An exposed methionine, on a helix that also presented an isoleucine and an arginine, lay at the centre of the site addressed on a STAS domain-containing protein from Actinoallomurus. The binder was a helical minibinder of 64 residues. All structures were computed, and each effect described here reflects how a predicted interface was rated, with nothing measured experimentally.

Target sequence: MVKDLDVDVTDVSGPIAVLTVKGELNLYTSGGFRTAVRGAGGHGHPHLILDVSGVPFCDSSGLSALIMLHRWAGEAGGSFTLAAVPDRMARLLQMSGVDQTIPIQPTVREALERHPHRGDRTSAPQG

Starting binder sequence: SLVDLFVPFMRRIAGRRYPHIFERRERELRRATADLDEHTEEAEDAIERVFPGLWDEVMRAEAQ

Predicted structure:
Amino acid sequence: MVKDLDVDVTDVSGPIAVLTVKGELNLYTSGGFRTAVRGAGGHGHPHLILDVSGVPFCDSSGLSALIMLHRWAGEAGGSFTLAAVPDRMARLLQMSGVDQTIPIQPTVREALERHPHRGDRTSAPQG
Amino acid sequence: SLVDLFVPFMRRIAGRRYPHIFERRERELRRATADLDEHTEEAEDAIERVFPGLWDEVMRAEAQ
Repeated sequence: MVKDLDVDVTDVSGPIAVLTVKGELNLYTSGGFRTAVRGAGGHGHPHLILDVSGVPFCDSSGLSALIMLHRWAGEAGGSFTLAAVPDRMARLLQMSGVDQTIPIQPTVREALERHPHRGDRTSAPQG
Repeated sequence: SLVDLFVPFMRRIAGRRYPHIFERRERELRRATADLDEHTEEAEDAIERVFPGLWDEVMRAEAQ
């Protein structure tokens, strides 16, 4: 049975998009989650902040999806940051060591304020 | 490669304490993706069939 998970673009600041995720990250939702995040990224907003405050459940399938999205974002020339990680999810990230690889900020506001590309414009090629 | 991306996390979770779990799951992961283009959803789905099993197996072992 497939459970619902929603991904919405809730803020944009130049090359940075904030994506808000609501629902469970599990075996049934992880594929759709990856597709939705990739679909929202790369359209002039290569730097993604993922607000996961609405994700009450994340298992090892969710964990693998996050690892793959982080790789994807980096390979696309962007970045991938988690914000507002619930305590149980934070423990999963710590046990796996993923917190040493994926940047984590306590809130969306802090993720935006401390972002290396804060204030940047969506880039265009210039010689 | 996609497999090499996951190996350090698998090692962190299992490799020192549960070497047989780590070794078996690493082999399974490499087999599951051996003939797949690593930049496809098919390859990612293959990873998601194996990696959660490692995690679950380790968590059961630690619950003793």

In the starting model, Leu2, Leu5, Phe6 and Phe9 of binder helix 1 covered target Ile67, the central Met68, Arg71 and their surroundings, while binder Arg12 and Ile13 reached target Ser96. On binder helix 3, Glu44, Asp45 and Glu48 formed salt bridges with target Arg34, and Phe51, Pro52, Trp55 and Met59 lay across the surface running from target Ser60 to Met95. Each design introduced one binder mutation and was compared with the incumbent, the best design up to that point.

The L5Y design ranked level with the starting binder. Like leucine, the tyrosine in helix 1 rested against target Ile67 and Arg71, and it added a hydrogen bond to target His70. Elsewhere, binder Glu38 gained a salt bridge to Arg71 and binder Ile47 met target Met68, while binder Leu2 and Glu48 left Met68 and Glu48 lost its hydrogen bond to target Ser64. These exchanges brought no net benefit, and Leu5 was retained.

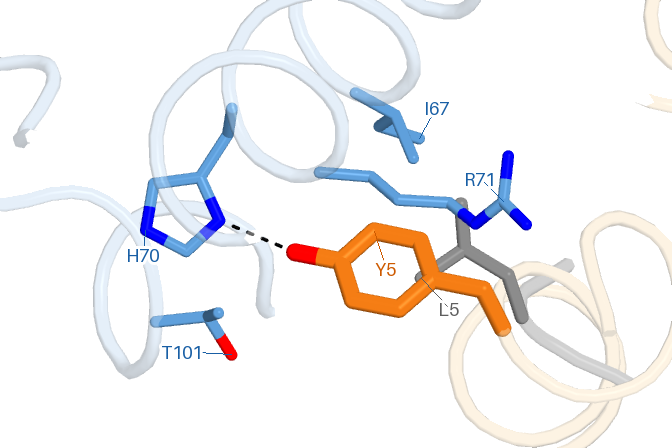
L5Y beside target Ile67, His70, Arg71 and Thr101, with the old side chain in gray, the new one in orange and target residues in blue. Each close-up shows one of several predicted models, with close polar atoms joined by dashes; the description keeps to bonds found in a majority of the models.

D35G was predicted to boost binding, and this design became the incumbent. Neither residue at this loop position touched the target consistently. Binder Glu38 paired with target Arg71, and binder Ile47 replaced Leu2 and Glu48 against target Met68, but the same shifts had accompanied L5Y without benefit. Glycine tolerates backbone angles that other residues disfavor, so it may have eased the turn ahead of helix 3.

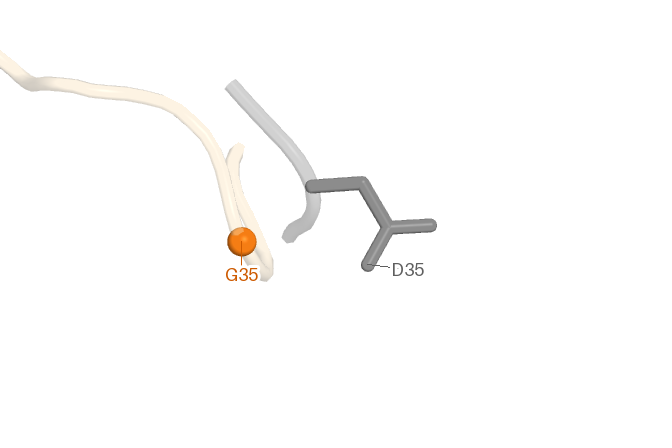
D35G, with no target residue near enough to be drawn.

D45N left the ranking essentially unchanged and was not adopted. Asp45 of binder helix 3 had formed a salt bridge with target Arg34, whereas the neutral asparagine only grazed it. Binder Glu44 and Glu48 still engaged that arginine, which probably made this charge redundant.

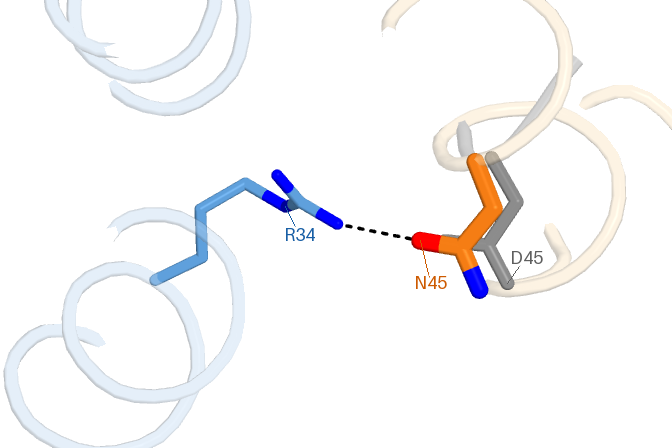
D45N next to target Arg34.

The H39Q design ranked lower, so His39 stayed. This loop histidine had made only glancing contact with target Arg71 and Glu75, and glutamine made no lasting contact. The neighboring binder Glu38 also lost its salt bridge to Arg71, which instead formed a hydrogen bond with the backbone of binder Ser1. The histidine may therefore have helped to position the loop for that charge pair.

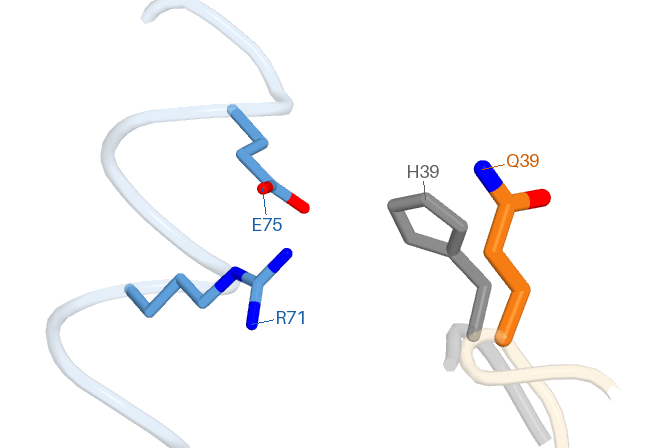
H39Q near target Arg71 and Glu75.

With R25Y, the design ranked higher, and the mutation was carried forward alongside D35G. Position 25 lay in binder helix 2, where neither arginine nor tyrosine maintained contact with the target, and the rest of the interface was unchanged. The contacts did not explain the gain. Tyrosine might have steadied the binder's own fold in this highly charged stretch.

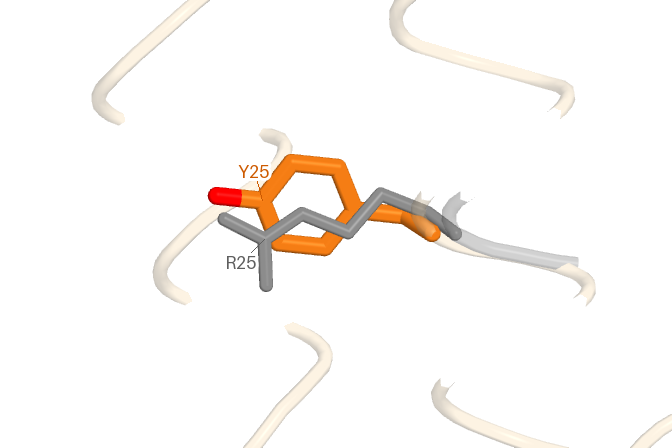
R25Y, shown without target residues because none lies close by.

I13E was predicted to diminish binding sharply and was discarded. Ile13 of binder helix 1 had rested against target Ser96, but glutamate held no stable contact. Binder Arg12 also came away from target Ser96 and Gly97, although binder Trp55 gained contact with Ser96. A carboxylate is costly to shield from water without a partner, so the charge probably disrupted the packing of this part of the helix against the target.

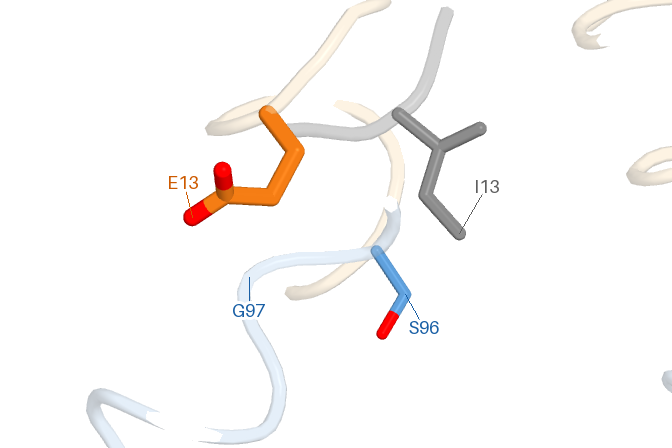
I13E near target Ser96 and Gly97, with the old binder superimposed on the new pose.

L5V had no appreciable effect on rank, and the incumbent stood. The shorter valine still touched target Arg71 but no longer reached target Ile67. Binder Phe6 and Phe9 also covered Ile67, which may explain why the contact from position 5 could be spared.

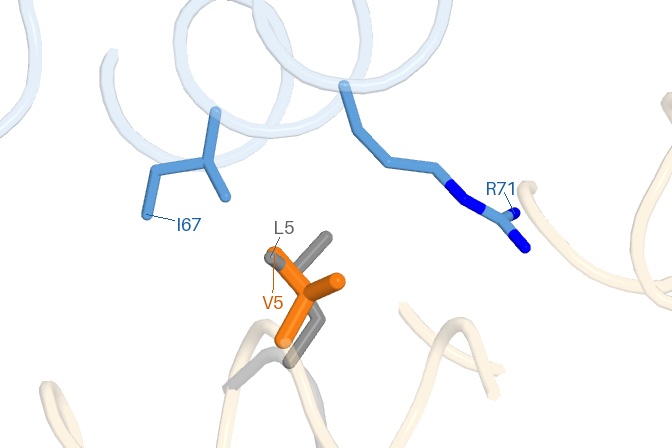
L5V beside target Ile67 and Arg71.

R12Y ranked lower than the incumbent and was dropped. The tyrosine in helix 1 preserved the arginine's contacts with target Ser96 and Gly97 and extended to target Met95, while binder Trp55 picked up Ser96. The broader contact thus accompanied a poorer result, and the contacts alone gave no reason for it.

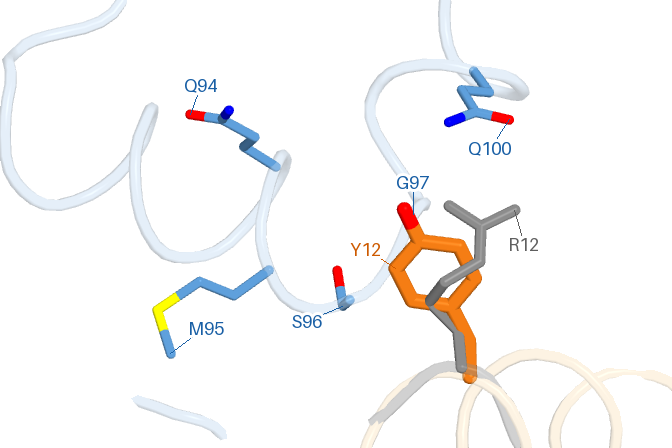
R12Y alongside target Gln94, Met95, Ser96, Gly97 and Gln100.

P52A ranked higher and joined D35G+R25Y in the incumbent. Proline had sat against target Ser60 and Ser61, which alanine only brushed, and binder Glu48 gained a hydrogen bond to Ser61. Proline lacks the backbone amide hydrogen needed for regular helical bonding, whereas alanine strongly favors helices. The improvement may therefore have come from relieving a distortion in helix 3.

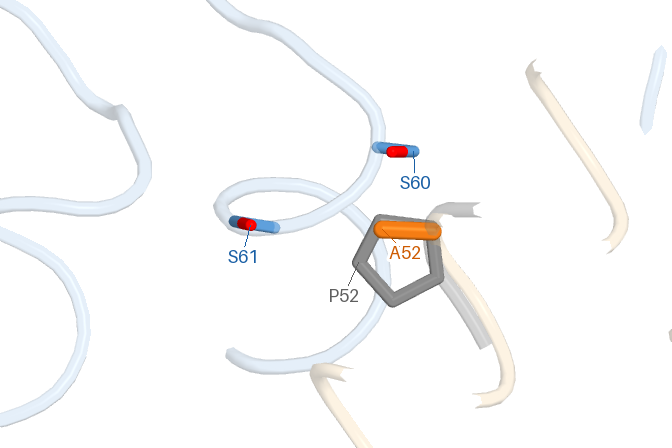
P52A facing target Ser60 and Ser61.

E44A made little difference to predicted binding and was not kept. Alanine in helix 3 remained against target Arg34 and Met68 but gave up the glutamate's salt bridges to Arg34 and target Arg38. Binder His39 meanwhile formed a hydrogen bond with target Glu75. As with D45N, one acidic side chain appeared dispensable while its neighbors remained.

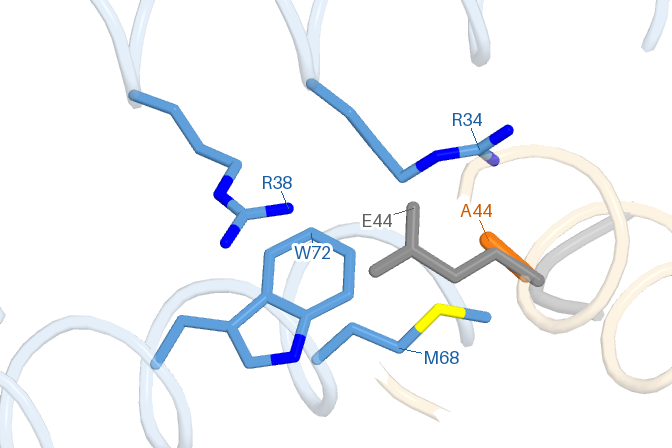
E44A among target Arg34, Arg38, Met68 and Trp72.

The E41F design also ranked on a par with the incumbent, which kept Glu41. Near the start of helix 3, the glutamate's hydrogen bond to target Thr35 was exchanged for nonpolar contact between the phenyl ring and the same residue. This peripheral spot seemed to accept either kind of interaction.

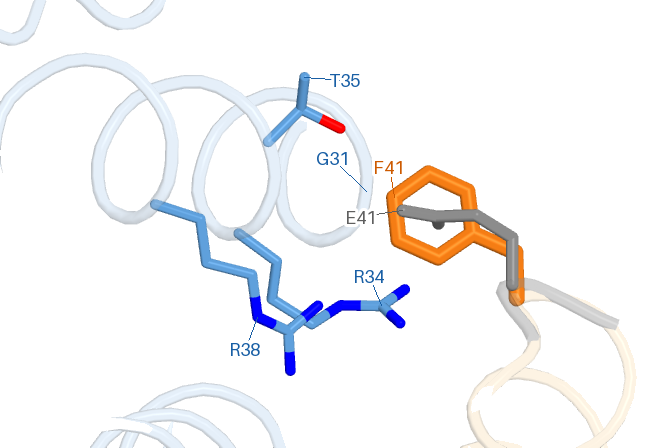
E41F near target Gly31, Arg34, Thr35 and Arg38.

L5K neither raised nor lowered the rank noticeably, and leucine was again retained. Lysine kept the contacts with target Ile67 and Arg71 and formed a hydrogen bond to target His70, while binder Glu48 lost its salt bridge to target Arg34. The tolerance of tyrosine, valine and lysine suggested a partly exposed position, where a carbon chain could touch the target and a polar tip could remain near water.

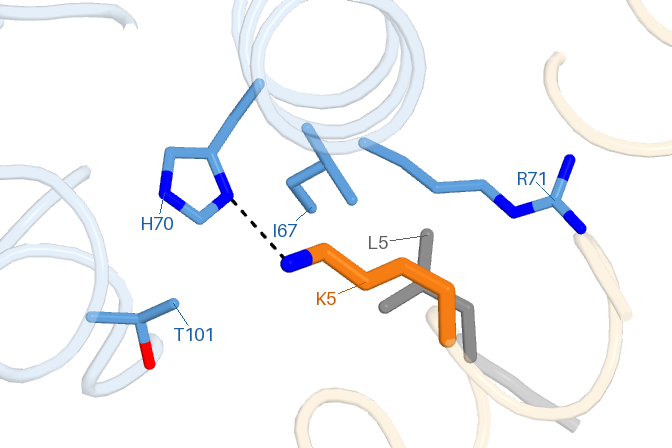
L5K beside target Ile67, His70, Arg71 and Thr101.

For A52N, predicted binding stayed about the same, so Ala52 remained. In place of alanine's light touch, asparagine formed hydrogen bonds with target Ser60 and Ser61, including the backbone of Ser61. The salt bridge from binder Glu48 to target Arg34 was lost. The new bonds may only have offset that loss and the cost of removing water from the amide.

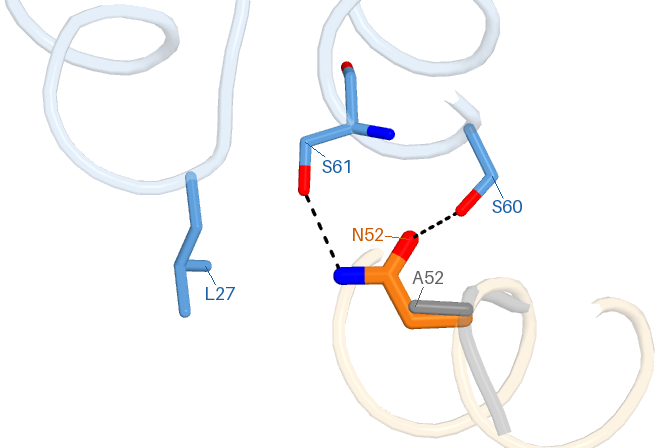
A52N near target Leu27, Ser60 and Ser61.

R12F ranked about equal to the incumbent and was not adopted. Phenylalanine contacted target Met95, Ser96 and Gly97, as tyrosine had, and gave up a hydrogen bond to target Gln100 that Arg12 made in this incumbent. Because the ring was tolerated here, the earlier decline with tyrosine might have reflected its hydroxyl group. That inference was uncertain, since R12Y had been evaluated before P52A was introduced.

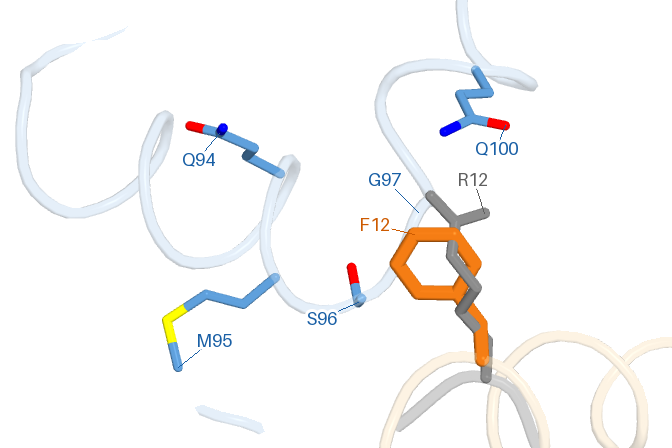
R12F alongside target Gln94, Met95, Ser96, Gly97 and Gln100.

A52T produced no clear change in rank, and alanine was kept. Threonine, too, made only marginal contact with target Ser60 and Ser61. Binder Glu48 lost its links to target Arg34 and Ser61, and target Arg71 traded contact with binder Leu2 for a hydrogen bond to the backbone of binder Ser1. The similar standing of alanine, asparagine and threonine suggested that removing proline had mattered more than any particular hydrogen bond to the serines.

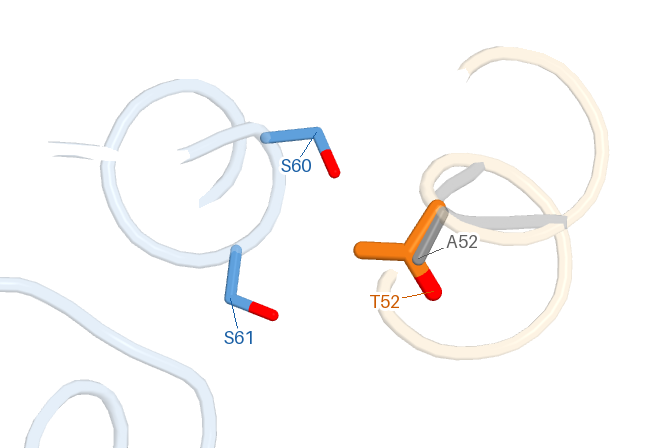
A52T facing target Ser60 and Ser61.

F51A was predicted to diminish binding, and Phe51 was preserved. The ring in helix 3 had covered target Ser60 and Leu63, whereas alanine merely skimmed target Ser64. Binder Trp55 also lost its contact with Leu63. The phenylalanine thus appeared both to bury a hydrophobic patch and to support the tryptophan one helical turn away.

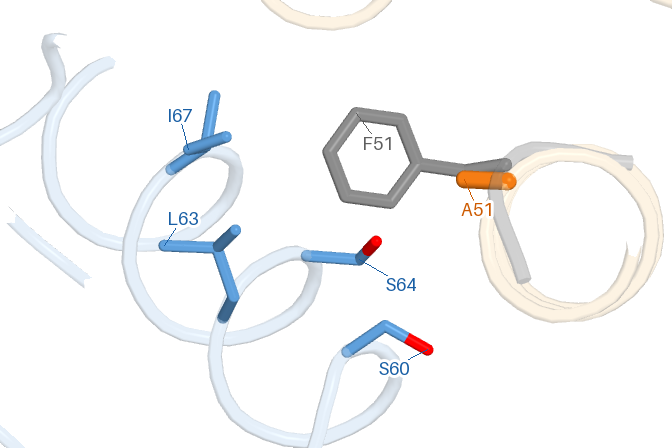
F51A among target Ser60, Leu63, Ser64 and Ile67.

The best design overall was D35G+R25Y+P52A, which ranked far higher than the starting binder and had a confidently predicted interface.

Final binder sequence: SLVDLFVPFMRRIAGRRYPHIFERYERELRRATAGLDEHTEEAEDAIERVFAGLWDEVMRAEAQ

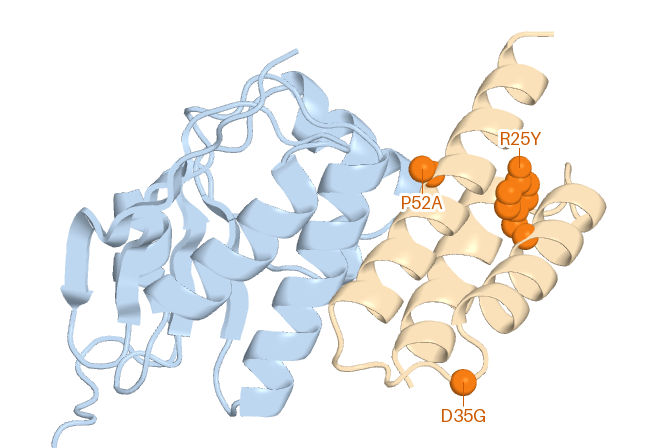
The final complex, with the target in pale blue, the binder in pale orange and side chains that differ from the start as orange spheres.

Taken together, the predictions favored a binder that covered the target's largely nonpolar surface with hydrophobic side chains. The clearest preferences were for a bulky residue such as Phe51 over target Leu63 and a nonpolar one such as Ile13 at target Ser96. Binder Phe6, Phe9, Ile47, Trp55 and Met59 completed the cover over target Ile67, Met68, Leu92, Met95 and Val98, although they were never mutated. At the polar rim, acidic residues complemented target Arg34 and Arg38, but Glu44 and Asp45 could each be neutralized singly. Histidine was preferred to glutamine at binder position 39, beside the pairing of Glu38 with target Arg71, while positions 5 and 41 were permissive.

The gains seemed to come mainly from the binder's own structure, through glycine at loop position 35, tyrosine at position 25 and a small residue in place of proline at position 52. Extra hydrogen bonds to target His70, Ser60 or Ser61 earned no net advantage. The predictions argued against glutamate at binder position 13 most strongly, and also against alanine at 51, tyrosine at 12 and proline at 52 in helix 3.